# Fitting a minibinder to a Dyella polyketide cyclase

The target is a polyketide cyclase from Dyella, or possibly one domain of it.

Target sequence: MLSVSEAAELNVPADVVWKTLGDFGAADRYLDVVERCELRHHGSSVERLLHLRGGGLVHERLVQDCPHDRALRYTIVDSPLPVADYVSTLRVDALDGERCRVSWSATFDPDGAAEEQARDAVAAIYRMGFDGLRRLHAT

The starting binder, 65 residues long: MIDEIIRSFARAIGVPPEEFVKYFRRKMKTLEEIAAAIRFLSVIFGVPGEENIKAVEEEIERRRR

The site on the target spans a helical face (Q117, A118, D120, A121, A124, I125, M128), strand residues (L52, G55, G56, D78) and loops (V33, G54, S79 to P82, D111 to A114). All structures and binding effects here are computed predictions, not measurements. Each round edits the best design so far, and edited positions always belong to the binder.

## Around the target's loops and helical face

Q: Round 1 changes A to D at position 37, in binder helix 3, where alanine grazes target P80. True or false: this strengthens predicted binding.

A: False; predicted binding gets weaker. Binder D37 rests against target P80, while binder M28 loses its contact there. A carboxylate probably pays a price for shedding water beside a nonpolar proline ring.

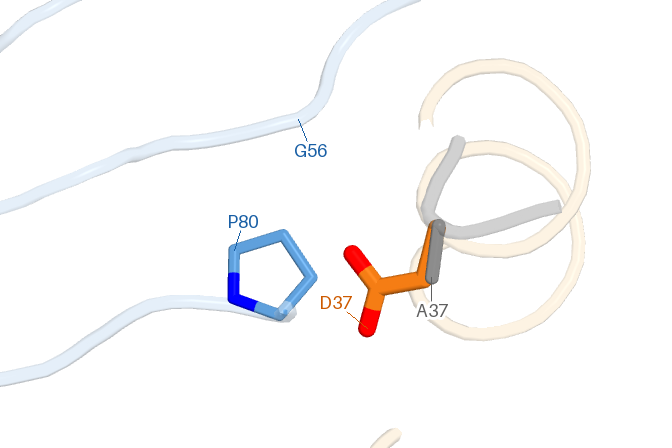
A to D at position 37, with the old side chain gray, the new one orange, and target G56 and P80 blue. Throughout, dashed lines are the polar contacts of just the one model drawn; the discussion ignores those that don't recur across predictions.

Q: Round 2 changes V to F at position 15, a loop residue lying against target A113 and Q117. Is the prediction a stronger binder, a weaker one, or no change?

A: A much weaker binder is predicted. Binder F15 keeps both contacts and reaches target P82, and binder P16 meets target A113, but binder F45 loses target Q117. The added ring may crowd its neighbours.

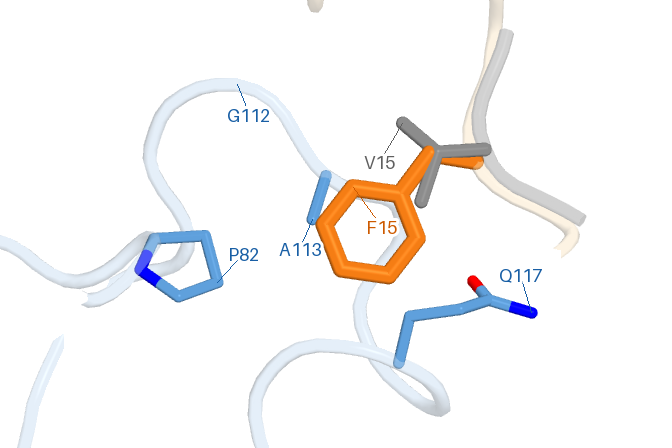
V to F at position 15, with target P82, A113 and Q117.

Q: Round 3 changes L to V at position 41 and I to L at position 44. The leucine skims target P80 to P82; the isoleucine sits on target A121 and I125. Should we expect worse binding?

A: Yes, far worse in the prediction. The variant cannot be placed reliably, so no contacts explain the result. Both edits alter branching, which suggests that shape matters as well as hydrophobicity.

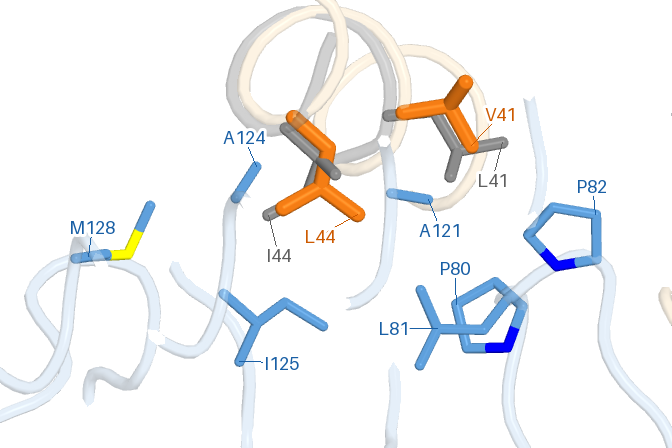
L to V at position 41 and I to L at position 44, with target P80 to P82, A121 and I125.

Q: Round 4 changes Y to V at position 23 and F to L at position 40. The tyrosine hydrogen-bonds to the target backbone at P80 and L81 and touches target D111 and G112. The phenylalanine covers target V33, L52, P80 and L81. True or false: computed affinity rises.

A: False; computed affinity falls sharply. Binder V23 keeps its packing without the hydrogen bonds, and binder L40 misses target L81. Binder K27 moves its salt bridge from target D78 to D111 and gains backbone bonds to target L81 and V83. Smaller side chains probably underfill the interface, though neither edit can be blamed alone.

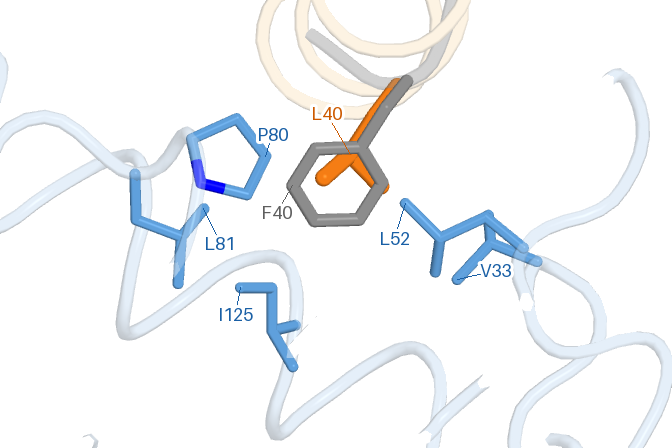
F to L at position 40, with target V33, L52, P80 and L81.

Q: Round 5 changes L to M at position 41, at the fringe of target P80 to P82. Would dropping it mean missing a better predicted binder?

A: No, drop it; predicted binding declines. Binder M41 makes firmer contact with target P80, which does not explain the loss. Flexible methionine may brace the binder less well than leucine.

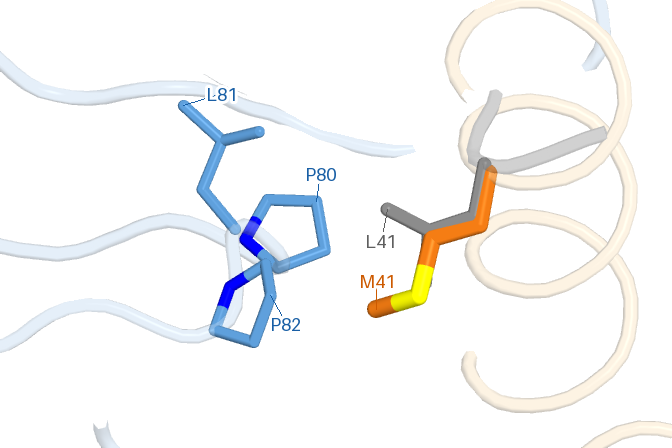
L to M at position 41, with target P80, L81 and P82.

## The target's aspartates and their surroundings

Q: Round 6 changes K to Q at position 27 and A to V at position 37. The lysine forms a salt bridge with target D78 and a hydrogen bond to the backbone of target S79; the alanine brushes target P80. True or false: modelled binding strengthens.

A: False; modelled binding is much weaker, with no dependable placement. Neutral glutamine cannot form the salt bridge, and valine suits a helix less well than alanine, so either could contribute.

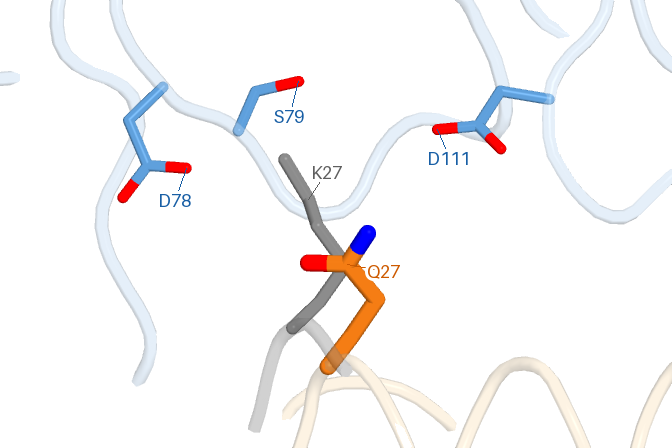
K to Q at position 27, with target D78, S79 and D111.

Q: Round 7 changes R to Y at position 26 and F to H at position 45. The arginine pairs with the charge of target D111; the phenylalanine lies on target Q117 and A121. Which bin fits the prediction: stronger, weaker or unchanged?

A: Weaker, by a large predicted margin, and the bound arrangement is uncertain. Losing a charge pair or setting a more polar ring against the target helix might be responsible.

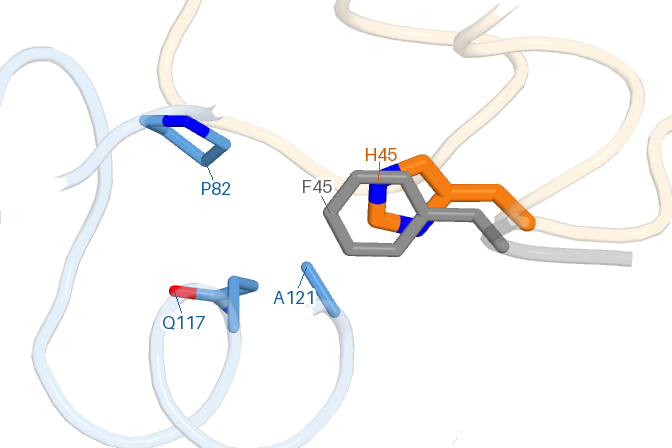
F to H at position 45, overlaid on the earlier design's pose, with target P82, Q117 and A121.

Q: Round 8 changes K to M at position 27, the partner of target D78 and S79, and A to V at position 37, beside target P80. Should this bind worse than the best design so far?

A: Yes, it is predicted to bind far worse, again without a trustworthy pose. Methionine has roughly lysine's reach but no charge. Both lysine replacements come with binder V37, however, so the salt bridge's value remains an inference.

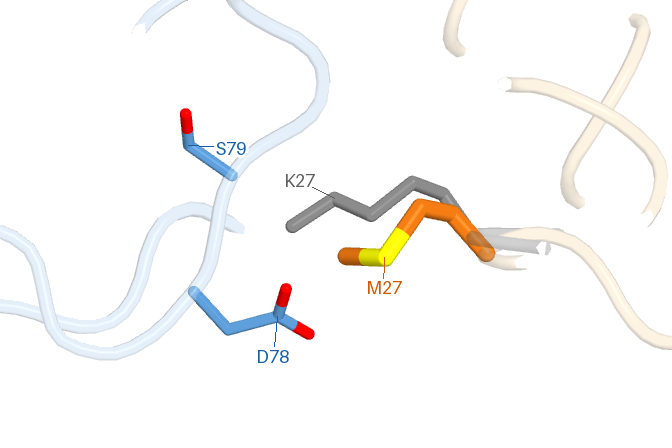
K to M at position 27, overlaid on the earlier design's pose, with target D78 and S79.

Q: Round 9 changes F to Y at position 20 and Y to R at position 23. The phenylalanine just reaches target G112; the tyrosine links target P80 and L81 with D111 and G112. True or false: this boosts predicted affinity.

A: False; predicted affinity drops steeply. Binder Y20 settles on target G112. Binder R23 bonds to the target backbone at S79, P80, L81 and D111, touches target P82 and G112, and forms a salt bridge with target D111. Binder K27 loses its bond to target S79. The new bonds may not repay the burial of polar groups, but either edit could be at fault.

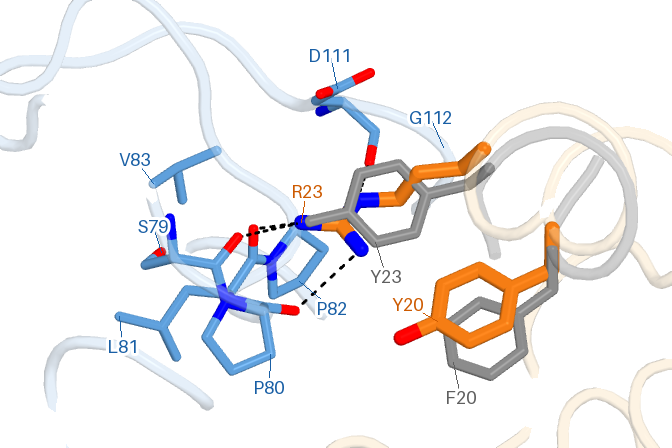
F to Y at position 20 and Y to R at position 23, with target S79 to V83, D111 and G112.

Q: Round 10 changes Y to F at position 23, removing the hydroxyl that bonds to target P80 and L81, and I to V at position 44, over target A121 and I125. Would discarding the pair cost us a better predicted binder?

A: Yes, keep it; predicted binding improves, and both edits carry forward. Binder F23 nestles against target P80, P82, D111 and G112, while binder V44 retains both helix contacts. A nonpolar ring may suit the space between these loops, although the smaller valine could equally supply the gain.

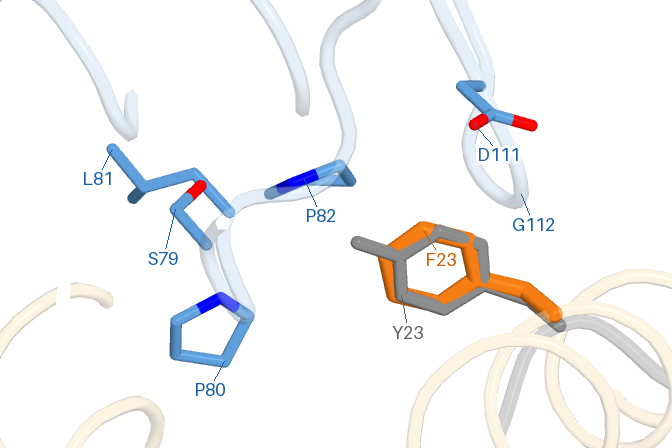
Y to F at position 23, with target S79 to P82, D111 and G112.

## The rim near target G112 and the binder's scaffold

Q: Round 11 changes E to L at position 19, which grazes target G112, and F to Y at position 45, which rests on target Q117 and A121. True or false: predicted binding strengthens.

A: True, predicted binding improves, and both edits are kept. Binder L19 covers target G112 and A113. Binder Y45 preserves the ring's contacts and adds a hydrogen bond to the backbone of target Q117. Added packing, the new bond, or less negative charge near target D111 could each help.

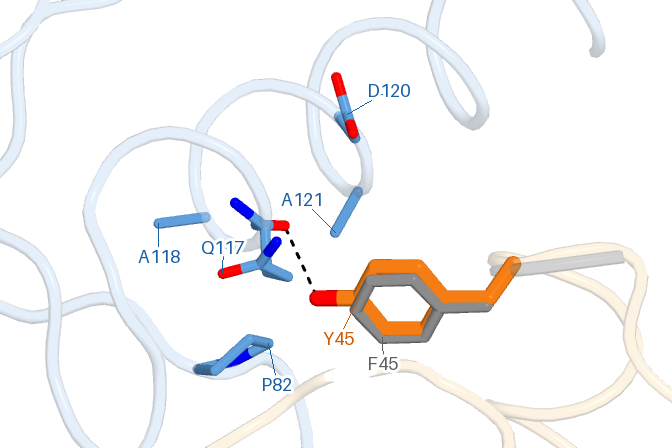
F to Y at position 45, with target P82, Q117 and A121.

Q: Round 12 changes only F to Y at position 20, in light contact with target G112. Is the modelled binder stronger, weaker or no different?

A: Much weaker, as modelled. Binder Y20 sits more firmly on target G112, but its hydroxyl makes no hydrogen bond to the target and may be costly to bury. This edit could also account for some of the loss in round 9.

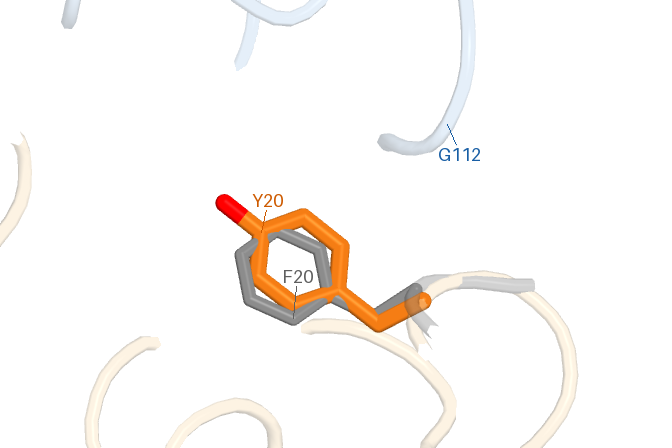
F to Y at position 20, with target G112.

Q: Round 13 changes I to V at position 53, in binder helix 4, with no lasting target contact. Should we expect worse binding?

A: No, it is predicted to bind better and becomes the best design so far. Binder V53 has no lasting target contact either, so contacts do not explain the gain. It may adjust how the binder's helices fit together.

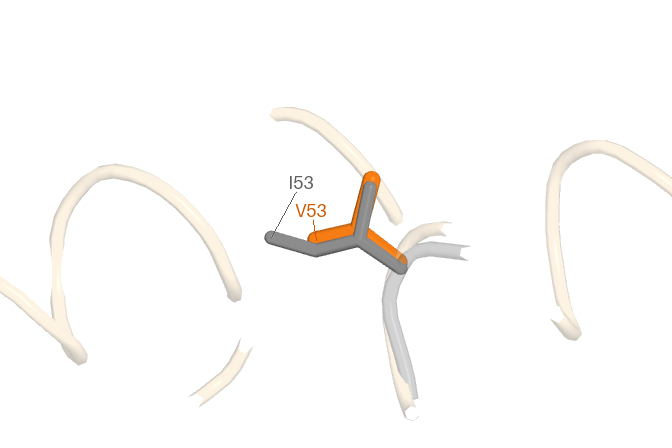
I to V at position 53, with no target residue near enough to draw.

## Along binder helix 3 and its neighbours

Q: Round 14 changes F to G at position 20, at the edge of target G112, and R to N at position 39, which touches target G54 and bonds to its backbone. True or false: computed affinity goes up.

A: False; computed affinity goes far down. Binder G20 has no sustained target contact, and binder N39 bonds to the backbone of target R53 instead. Binder L41 gains target L81, while binder F40 loses a contact it has by now made with target I125. Glycine may loosen binder helix 2, or the shorter asparagine may shift the fit.

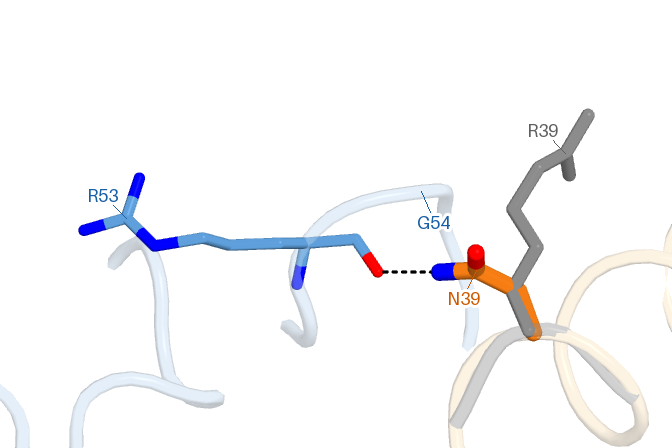
R to N at position 39, with target R53 and G54.

Q: Round 15 changes V to L at position 15, against target A113 and Q117, and Y to I at position 45, which bonds to target Q117 and covers target A121. Would leaving this out mean missing a better predicted binder?

A: No, leave it out; predicted binding declines greatly. Binder L15 keeps its partners, but binder I45 no longer engages the target. Binder L19 loses target A113 and binder F40 loses target I125, though binder F23 and L41 gain target L81. The missing tyrosine is a plausible cause, but it is not tested alone.

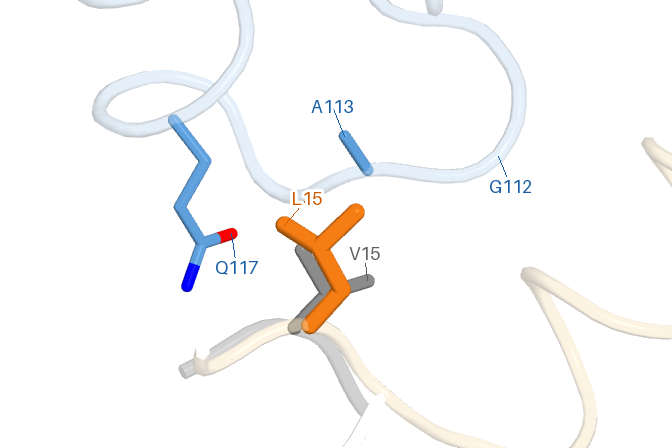
V to L at position 15, with target G112, A113 and Q117.

Q: Round 16 changes I to N at position 13, which skims target Q117, and V to F at position 44, seated on target A121 and I125. True or false: this strengthens modelled binding.

A: False; modelled binding is far weaker, and no reliable pose emerges. Phenylalanine may be too bulky against the target helix, or asparagine may disturb the packing of binder helix 1.

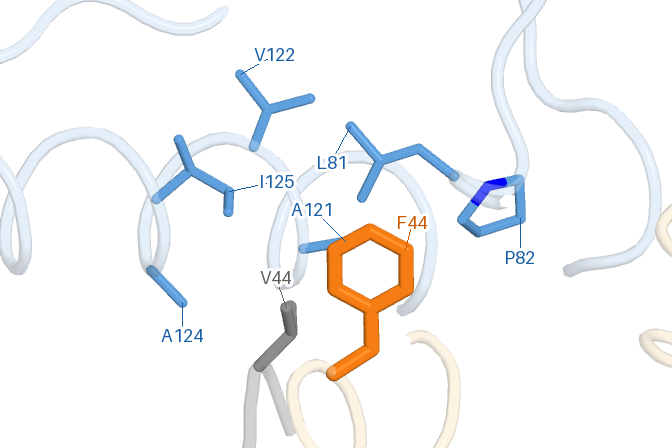
V to F at position 44, overlaid on the earlier design's pose, with target L81, P82, A121 and I125.

Q: Round 17 changes V to I at position 43, which touches target V33. Sort the prediction: stronger, weaker or no change?

A: Essentially no change is predicted, so valine stays. Binder I43 still touches target V33, and binder F23 gains target L81. There seems to be room for the extra carbon but little reward.

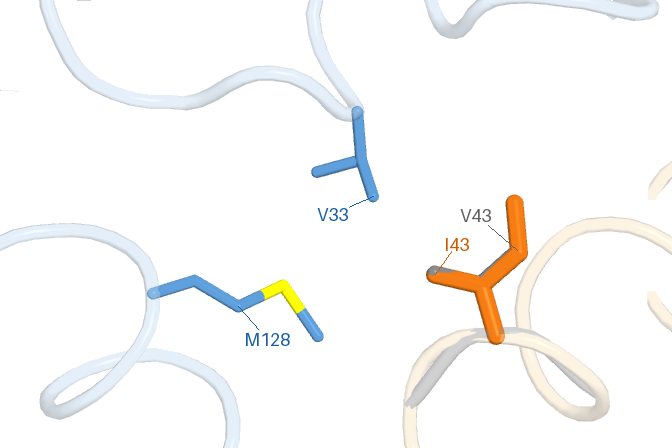
V to I at position 43, with target V33 and M128.

## What this target wants from a binder

The overall best design comes from round 13. It carries E to L at position 19, Y to F at position 23, I to V at position 44, F to Y at position 45 and I to V at position 53. It is predicted to bind far better than the start, with a confidently modelled interface.

Its sequence: MIDEIIRSFARAIGVPPELFVKFFRRKMKTLEEIAAAIRFLSVVYGVPGEENVKAVEEEIERRRR

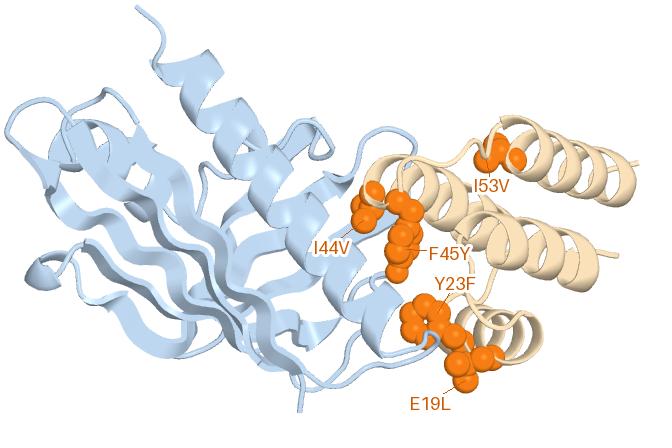
The whole final complex, with the target pale blue, the binder pale orange and the side chains that differ from the start as orange spheres.

The predictions favor an interface built on three binder rings: F23 between the target's P80 and D111 loops, F40 on the hydrophobic patch around target V33, L52 and L81, and Y45 along the target helix, bonded to the backbone of Q117. Around them, binder V15, L19, A36, V43 and V44 supply nonpolar packing, and position 43 also accepts isoleucine. The favored designs keep binder R26 and K27 opposite target D111 and D78, and binder R39 against target G54. Many of these preferences rest on paired edits, so their separate contributions are uncertain.

Single edits give the clearest guidance. The predictions favor valine at binder position 53, away from the interface. They disfavor aspartate at 37, phenylalanine at 15, methionine at 41 and tyrosine at 20, even though each of those side chains makes more contact with the target than the one it replaces.